Q: The target is the Shedu protein SduA C-terminal domain-containing protein: MKKLVKHTYSSANALVQLDDFEKMLSSNQTLNEQKQVLPFFKTRPDLSLLISHQLPILRFADCYAHEFDIYGDFVADLIVGDSKTNEYLLIEFENGNEDSIFKRKGKKATPDWAPRFESAHSQIMDWIWKLEDMRSSIDFTNTFGARRAKFNGLIITGKGMNLDPQEIDRLDWRTSSTTIGTSKILCLSFDDLLENFKLHISLYK

The starting nanobody, numbered sequentially like the target, is: DVQLVESGGGLVQPGGSLRLSCAASESISSRYNLAWYRQGPGEQRELVAVILANGNELYADSVKGRFTISRDNAKNMVYLLMSNLRPEDTAVYYCNRGNEEPWGQGTQVTVSS

Backbone model:
Amino acid sequence: MKKLVKHTYSSANALVQLDDFEKMLSSNQTLNEQKQVLPFFKTRPDLSLLISHQLPILRFADCYAHEFDIYGDFVADLIVGDSKTNEYLLIEFENGNEDSIFKRKGKKATPDWAPRFESAHSQIMDWIWKLEDMRSSIDFTNTFGARRAKFNGLIITGKGMNLDPQEIDRLDWRTSSTTIGTSKILCLSFDDLLENFKLHISLYK
Amino acid sequence: DVQLVESGGGLVQPGGSLRLSCAASESISSRYNLAWYRQGPGEQRELVAVILANGNELYADSVKGRFTISRDNAKNMVYLLMSNLRPEDTAVYYCNRGNEEPWGQGTQVTVSS
């Protein structure tokens, strides 16, 4: 497995990287995962760590890896972690579109979950399953620091969405009511992420 | 546009406590971040506390451990519980959905012996 890279968060660097992120969002109506989102975060380690710092489940991260190999079976877009507590967040990026989470088919009153959202959710479930399957290996302990390392998932997708109240309730229920063992899978839009970054950096300049 | 109206300010002695309230003109969804700012005499408005939509609470170092932000979505209310108040906490306090216009009138907090 690929080793996690140690990195000390720098708020000064994060502020510069945040400016780049805001420009990417404001300059593009939609975001392409492969051409825009993945390359953007690969060169911006302070923003990559900041994804966790503004969340309630992993409030500090000092290590990361992009395109993280999970025992040859899967590749996570990004993992971030706290090497002192052995807590990690597995991140799947997807496209930033208005219909990234829900899509309407024909005249249905209630939209379906978008296929790429369902695929992202399923991928994270498999990542967590594989990590649980390998927990007793020496390689697992060498990578994550302890057999008791904790994992949660995050899907980052959607841009310019106007979710109605039912869609908000459905998403909240799915993220709050679904666990894989003790692990949760959260979801943020790119717009949510930008706003949260701004607020966090404003407080901890 | 959601209108936010601040209340609960007043004159208090050092070491005292106050609870500020922020009433929203329409439903505040669990999807919104909500924040308290303050502006002291001759100073720029500064962010004091945030409750993120995901429930995470963030605090400026100057108030950490003394102030608590909370929300009650059923009542469309945001609160700031301030304890162990100091003279430097004297300011007009504002509630906002980020750093965005329009700002409310605010509520004055004065900490003086």

A: All structures and binding effects here are computed rather than measured, so they may be mistaken.

Q: The first step is L58K. The binder's Leu58, in CDR2, rests against the target's His200 and Leu203. Would this variant outcompete the starting design?

A: No, it is predicted to lose badly, with no reliable placement on the target. Trading a hydrophobic contact for a charge may be too costly in this setting. The starting design remains the parent, the design that each mutation builds on.

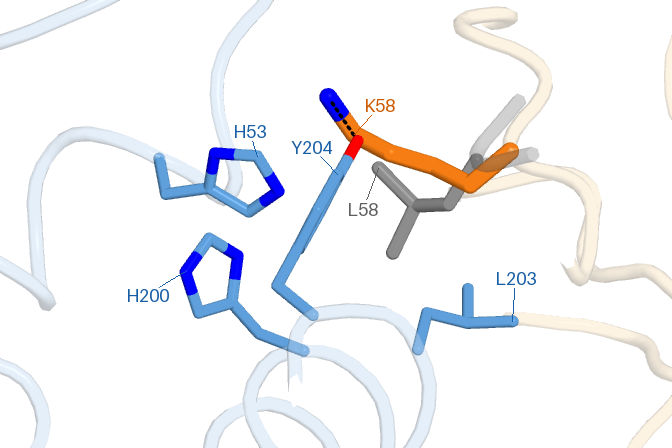
L58K is shown near the target's His200 and Leu203, with the old side chain gray, the new one orange and target residues blue. Each close-up shows one of several predicted models, with close polar atoms joined by dashes; the description keeps to bonds found in a majority of the models.

Q: In CDR1, the binder's Arg31 touches the target's Ile168 and forms a salt bridge with its Asp192. Would R31L make the binder better?

A: Probably not; it looks far worse, and no convincing complex emerges. Leucine could in principle suit Ile168, but it offers nothing to the nearby acidic residues, which may explain the loss. Arg31 stays.

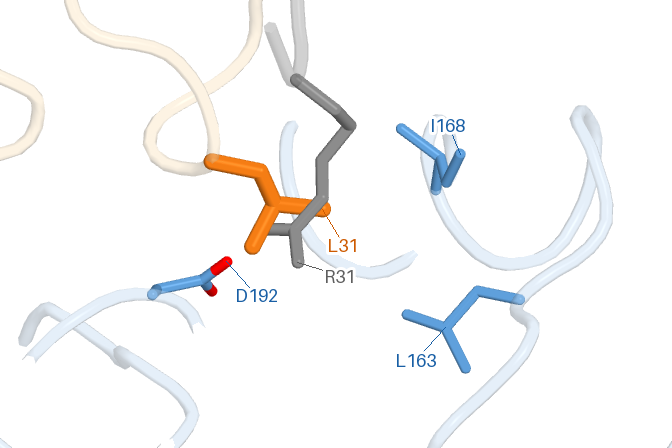
R31L is shown with the target's Ile168 and Asp192.

Q: The binder's Asn33, also in CDR1, hydrogen-bonds to the target's Glu195 and Asn196 and lies against Leu199. Would you expect N33H to loosen the binder's hold?

A: Yes, the predicted hold loosens greatly, and the binding arrangement becomes uncertain. A bulkier, rigid ring probably cannot reproduce the hydrogen bonds of the compact amide. The mutation is dropped.

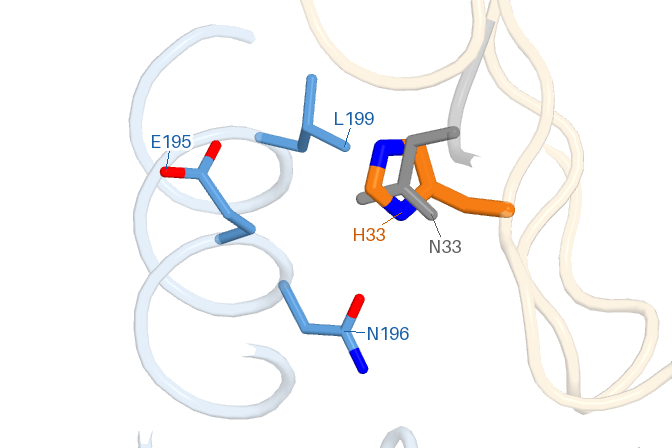
N33H is shown with the target's Glu195, Asn196 and Leu199.

Q: Gly98, in the binder's CDR3, has no lasting contact with the target. What is the expected binding outcome of G98I?

A: Probably much diminished binding, so Gly98 stays. There is no trustworthy complex whose contacts could explain it. Glycine needs little room and allows unusual backbone angles, so a branched side chain might distort the loop.

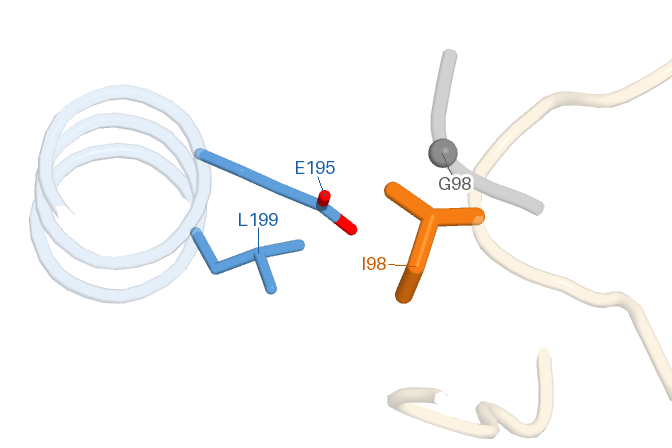
G98I is shown with the target's Glu195 and Leu199.

Q: The binder's Asn56, in CDR2, touches the target's Pro56. Say whether N56V hurts or helps binding.

A: It is predicted to help greatly. Valine keeps the contact with Pro56 and also meets the target's Gln54, Leu55 and Arg59. A compact hydrophobic side chain likely fits this leucine and proline surface better than a polar amide does. This variant becomes the parent.

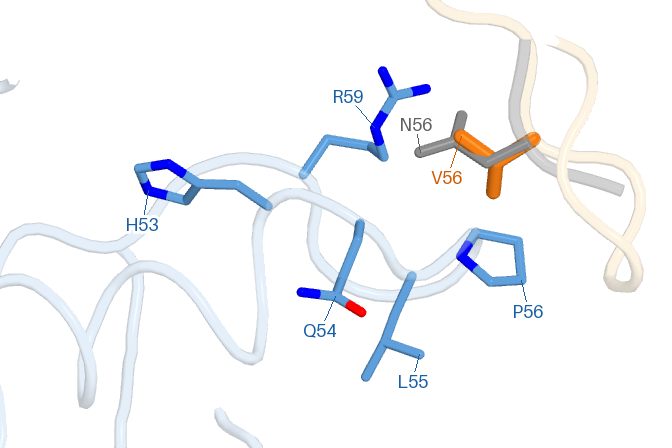
N56V is shown with the target's Gln54, Leu55, Pro56 and Arg59.

Q: In this parent, the binder's Leu58 leans on the target's Leu203. Is the L58Y variant a tighter or a looser binder?

A: Much looser, by prediction. Tyrosine reaches the target's His200, Leu203 and Tyr204, and the binder's Asn54 picks up the target's Pro56. However, the binder's Leu47 loses the target's Leu199, and its Glu100 comes close to the target's like-charged Glu195. The large ring may shift the binder, gaining local contacts at a cost elsewhere. Leu58 stays.

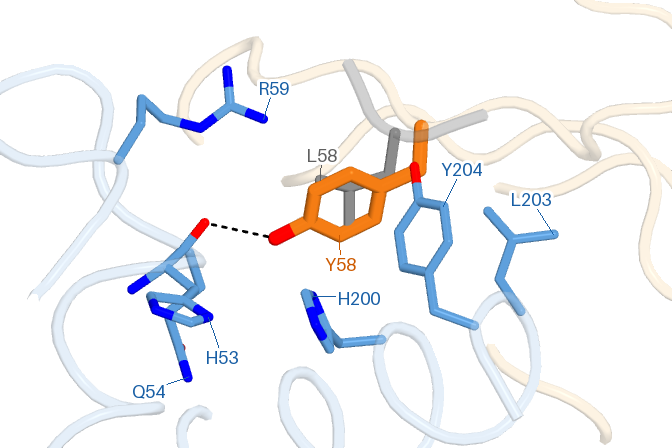
L58Y is shown with the target's His200, Leu203 and Tyr204.

Q: The binder's Leu52, in CDR2, sits against the target's Gln54 and Asn196. Would the L52H variant outcompete the parent?

A: No, it is expected to lose, so Leu52 is kept. Histidine touches the same residues, and the binder's Asn54 gains the target's Pro56, so the contacts do not explain the decline. Perhaps a flat, polar ring is harder to bury here than leucine.

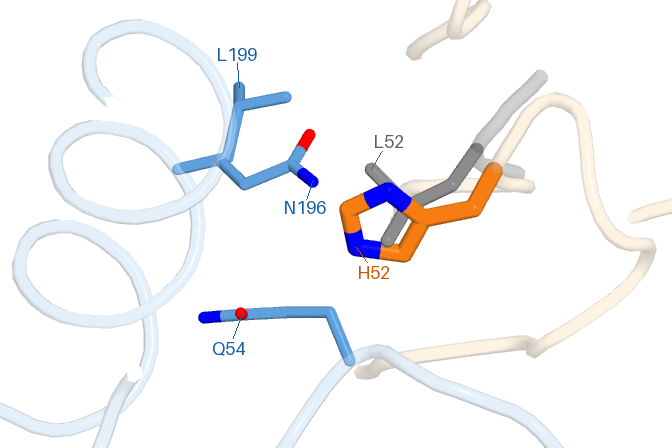
L52H is shown with the target's Gln54 and Asn196.

Q: The binder's Arg31 now touches the target's Ile168 and pairs with its Asp172. Would R31K make the binder better?

A: Probably not; predicted binding looks unchanged. Lysine keeps the Ile168 contact but lacks the salt bridge. Set beside the leucine result, this suggests that a positive or polar side chain matters more than one particular ion pair. The parent keeps Arg31.

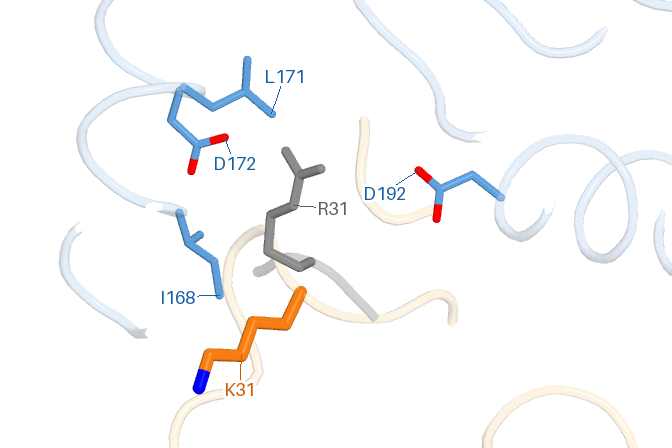
R31K is shown with the target's Ile168, Asp172 and Asp192.

Q: The binder's Val56 nestles against the target's Gln54, Leu55, Pro56 and Arg59. Would you expect V56Y to loosen the hold?

A: Yes, the modelled hold loosens sharply. Tyrosine retains Leu55 and Pro56 but loses Gln54 and Arg59. The site seems to favor a small nonpolar shape, which a long aromatic side chain cannot supply. Val56 stays.

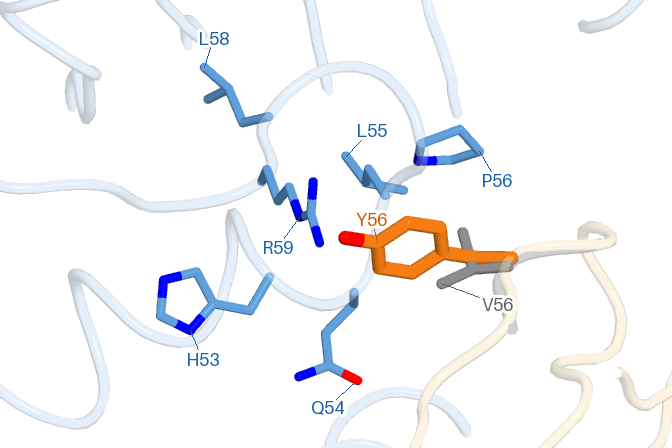
V56Y is shown with the target's Gln54, Leu55, Pro56 and Arg59.

Q: In CDR2, the binder's Asn54 hydrogen-bonds to the backbone of the target's Gln54. What is the expected binding outcome of N54D?

A: Probably greatly diminished binding, with no dependable bound structure. Aspartate is similar in size, but its side chain cannot donate a hydrogen bond. If the partner is a backbone carbonyl, the mutation leaves a negative charge facing an oxygen. Asn54 is retained.

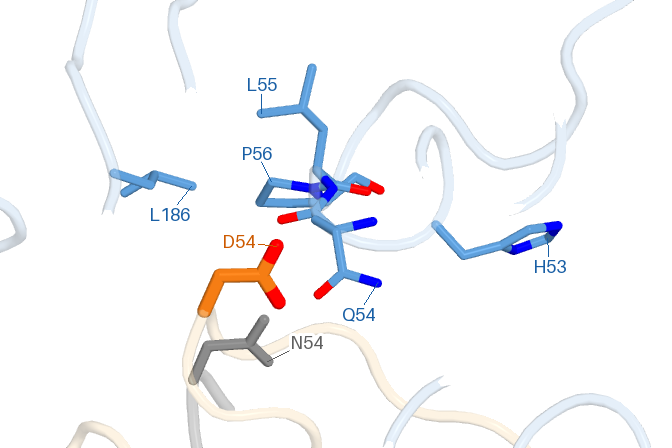
N54D is shown with the target's Gln54, Leu55 and Pro56.

Q: Asn99, in the binder's CDR3, makes no consistent contact with the target. Say whether N99L hurts or helps binding.

A: It helps, according to the prediction. Leucine settles against the target's Glu195, Lys198 and Leu199, while the binder's Asn54 gains the target's Pro56. The new side chain probably extends the hydrophobic interface, since even glutamate and lysine offer carbon chains to lie against. N99L joins N56V in the parent.

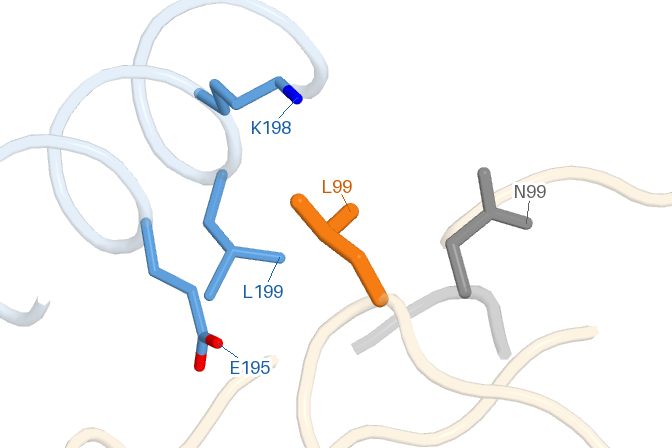
N99L is shown with the target's Glu195, Lys198 and Leu199.

Q: The binder's Asn33 still hydrogen-bonds to the target's Glu195 and Asn196 and touches Leu199. Relative to this new parent, is the N33H variant tighter or looser?

A: Far looser in the prediction, and again the binder cannot be placed with confidence. The added CDR3 contacts apparently do not make up for a ring at this polar site. The parent is unchanged.

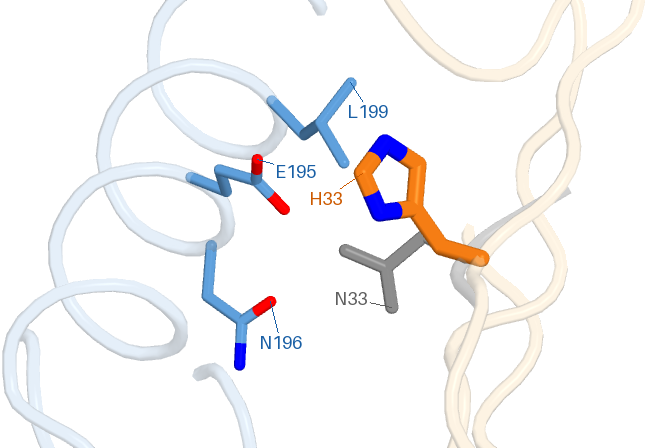
N33H is shown beside the target's Glu195, Asn196 and Leu199.

Q: The binder's Leu99 lies along the target's Glu195, Lys198 and Leu199. Would the L99P variant outcompete the parent?

A: No, it is predicted to lose. Proline, like the original asparagine, makes no persistent contact, which supports the idea that leucine's nonpolar reach is what counts. Proline may also constrain the loop. Leu99 stays.

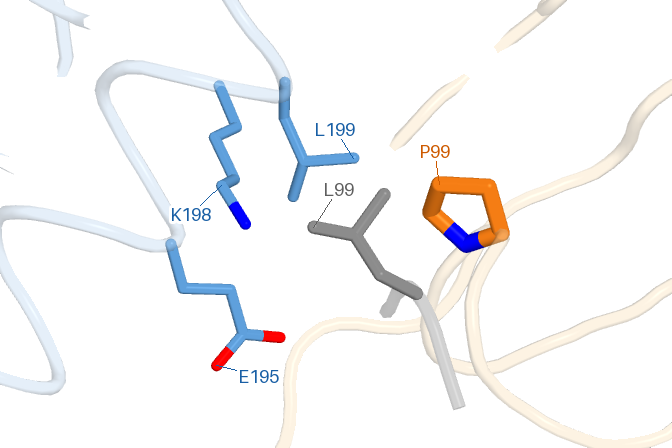
L99P is shown with the target's Glu195, Lys198 and Leu199.

Q: N33S shortens the binder residue that bonds to the target's Glu195 and Asn196 and meets Leu199. Would it make the binder better?

A: Probably not; it looks worse. Serine only grazes those residues, although the binder's Leu52 gains contact with the target's Leu199. Serine seems too short to keep the hydrogen bonds, whereas histidine seems too bulky. Asn33 stays.

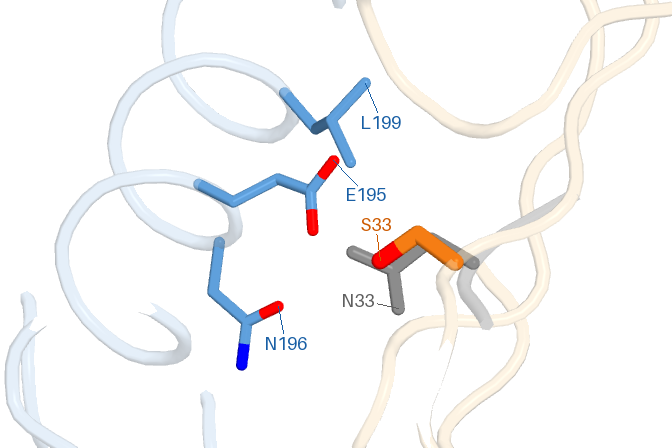
N33S is shown with the target's Glu195, Asn196 and Leu199.

Q: Ser29, in the binder's CDR1, just brushes the target's Ile168. Would you expect S29Y to loosen the hold?

A: No, the predicted hold is about the same. Tyrosine finds no stable partner on the target, so this position probably lies at the rim, where extra bulk has little effect. The mutation is not carried forward.

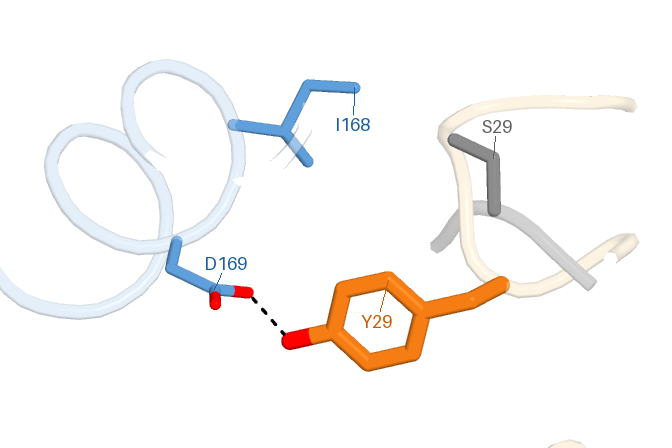
S29Y is shown with the target's Ile168 and Asp169.

Q: In the current parent, the binder's Arg31 contacts the target's Ile168 and forms a salt bridge with Asp192. What is the expected binding outcome of R31K here?

A: Probably unchanged binding, even though lysine holds no steady contact. A general attraction to this acidic region may be enough, something leucine cannot provide. Arg31 remains.

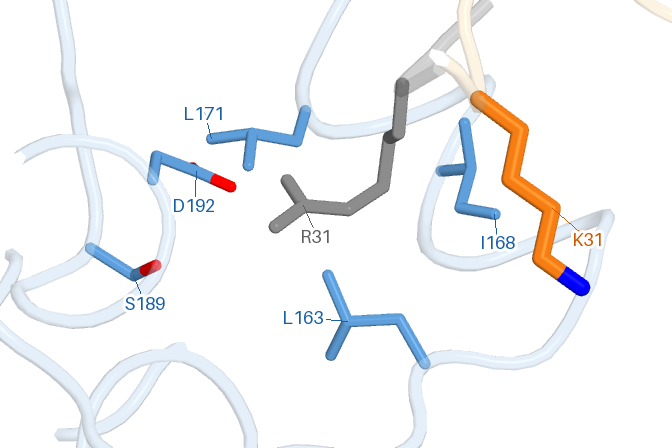
R31K is shown with the target's Ile168 and Asp192.

Q: The binder's Leu58 now rests on the target's Leu203 and Tyr204. Say whether L58K hurts or helps binding in this parent.

A: It is predicted to help, and the variant becomes the parent. Lysine hydrogen-bonds to the target's Gln54, His200 and the backbone of His53, while lying against Tyr204. Those bonds plausibly outweigh the contacts lost between the binder's Asn54 and the target's Pro56, and between the binder's Val56 and the target's Arg59.

The same mutation fares far worse in the starting design. N56V, N99L or both may seat the binder so that the lysine's charged tip finds partners, but these steps do not separate their roles.

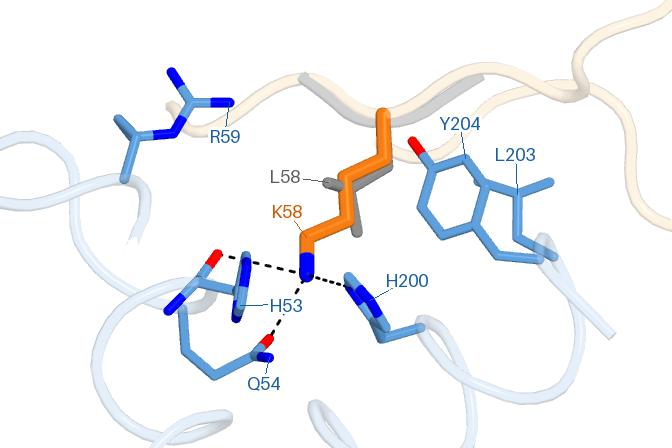
L58K is shown with the target's His53, Gln54, His200 and Tyr204.

Q: Which design comes out best overall?

A: The one carrying N56V, L58K and N99L, which is predicted to bind far better than the start: DVQLVESGGGLVQPGGSLRLSCAASESISSRYNLAWYRQGPGEQRELVAVILANGVEKYADSVKGRFTISRDNAKNMVYLLMSNLRPEDTAVYYCNRGLEEPWGQGTQVTVSS

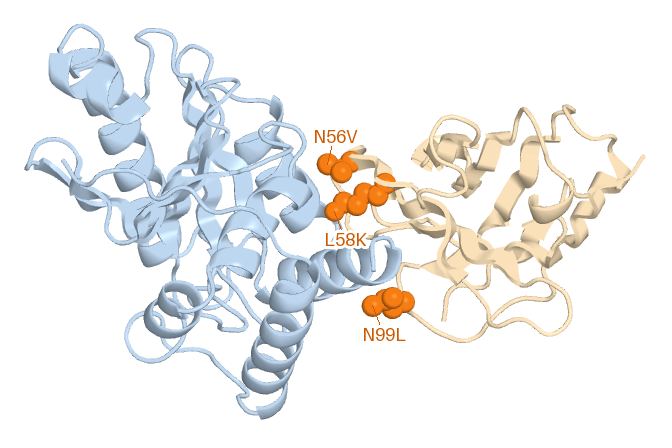
The final complex is shown with the target pale blue, the binder pale orange and the side chains that differ from the start as orange spheres.

Q: What does this target want from a binder?

A: The predictions favor aliphatic side chains against its nonpolar surfaces. A compact valine at binder position 56 suits the target's Leu55 and Pro56, and leucine at 99 reaches its Lys198 and Leu199. The binder's Leu52 covers the target's Gln54 and Asn196. Its framework Leu47 and CDR2 Val50 also meet the target's Leu199, though no mutation tests them.

They also favor closely fitted polar groups: the binder's Asn33 for the target's Glu195 and Asn196, and its Asn54 for the target's Gln54 backbone. Binder position 31 takes arginine or lysine near the target's Asp172 and Asp192. Lysine at binder position 58 is favored with Val56 and Leu99 present, while leucine does much better when both are absent.

On the binder, the predictions argue against tyrosine at 56 or 58, histidine at 33 or 52, serine at 33, leucine at 31, aspartate at 54, isoleucine in place of Gly98 and proline at 99. They favor side chains sized to their sites, with each mutation judged in the design that will carry it.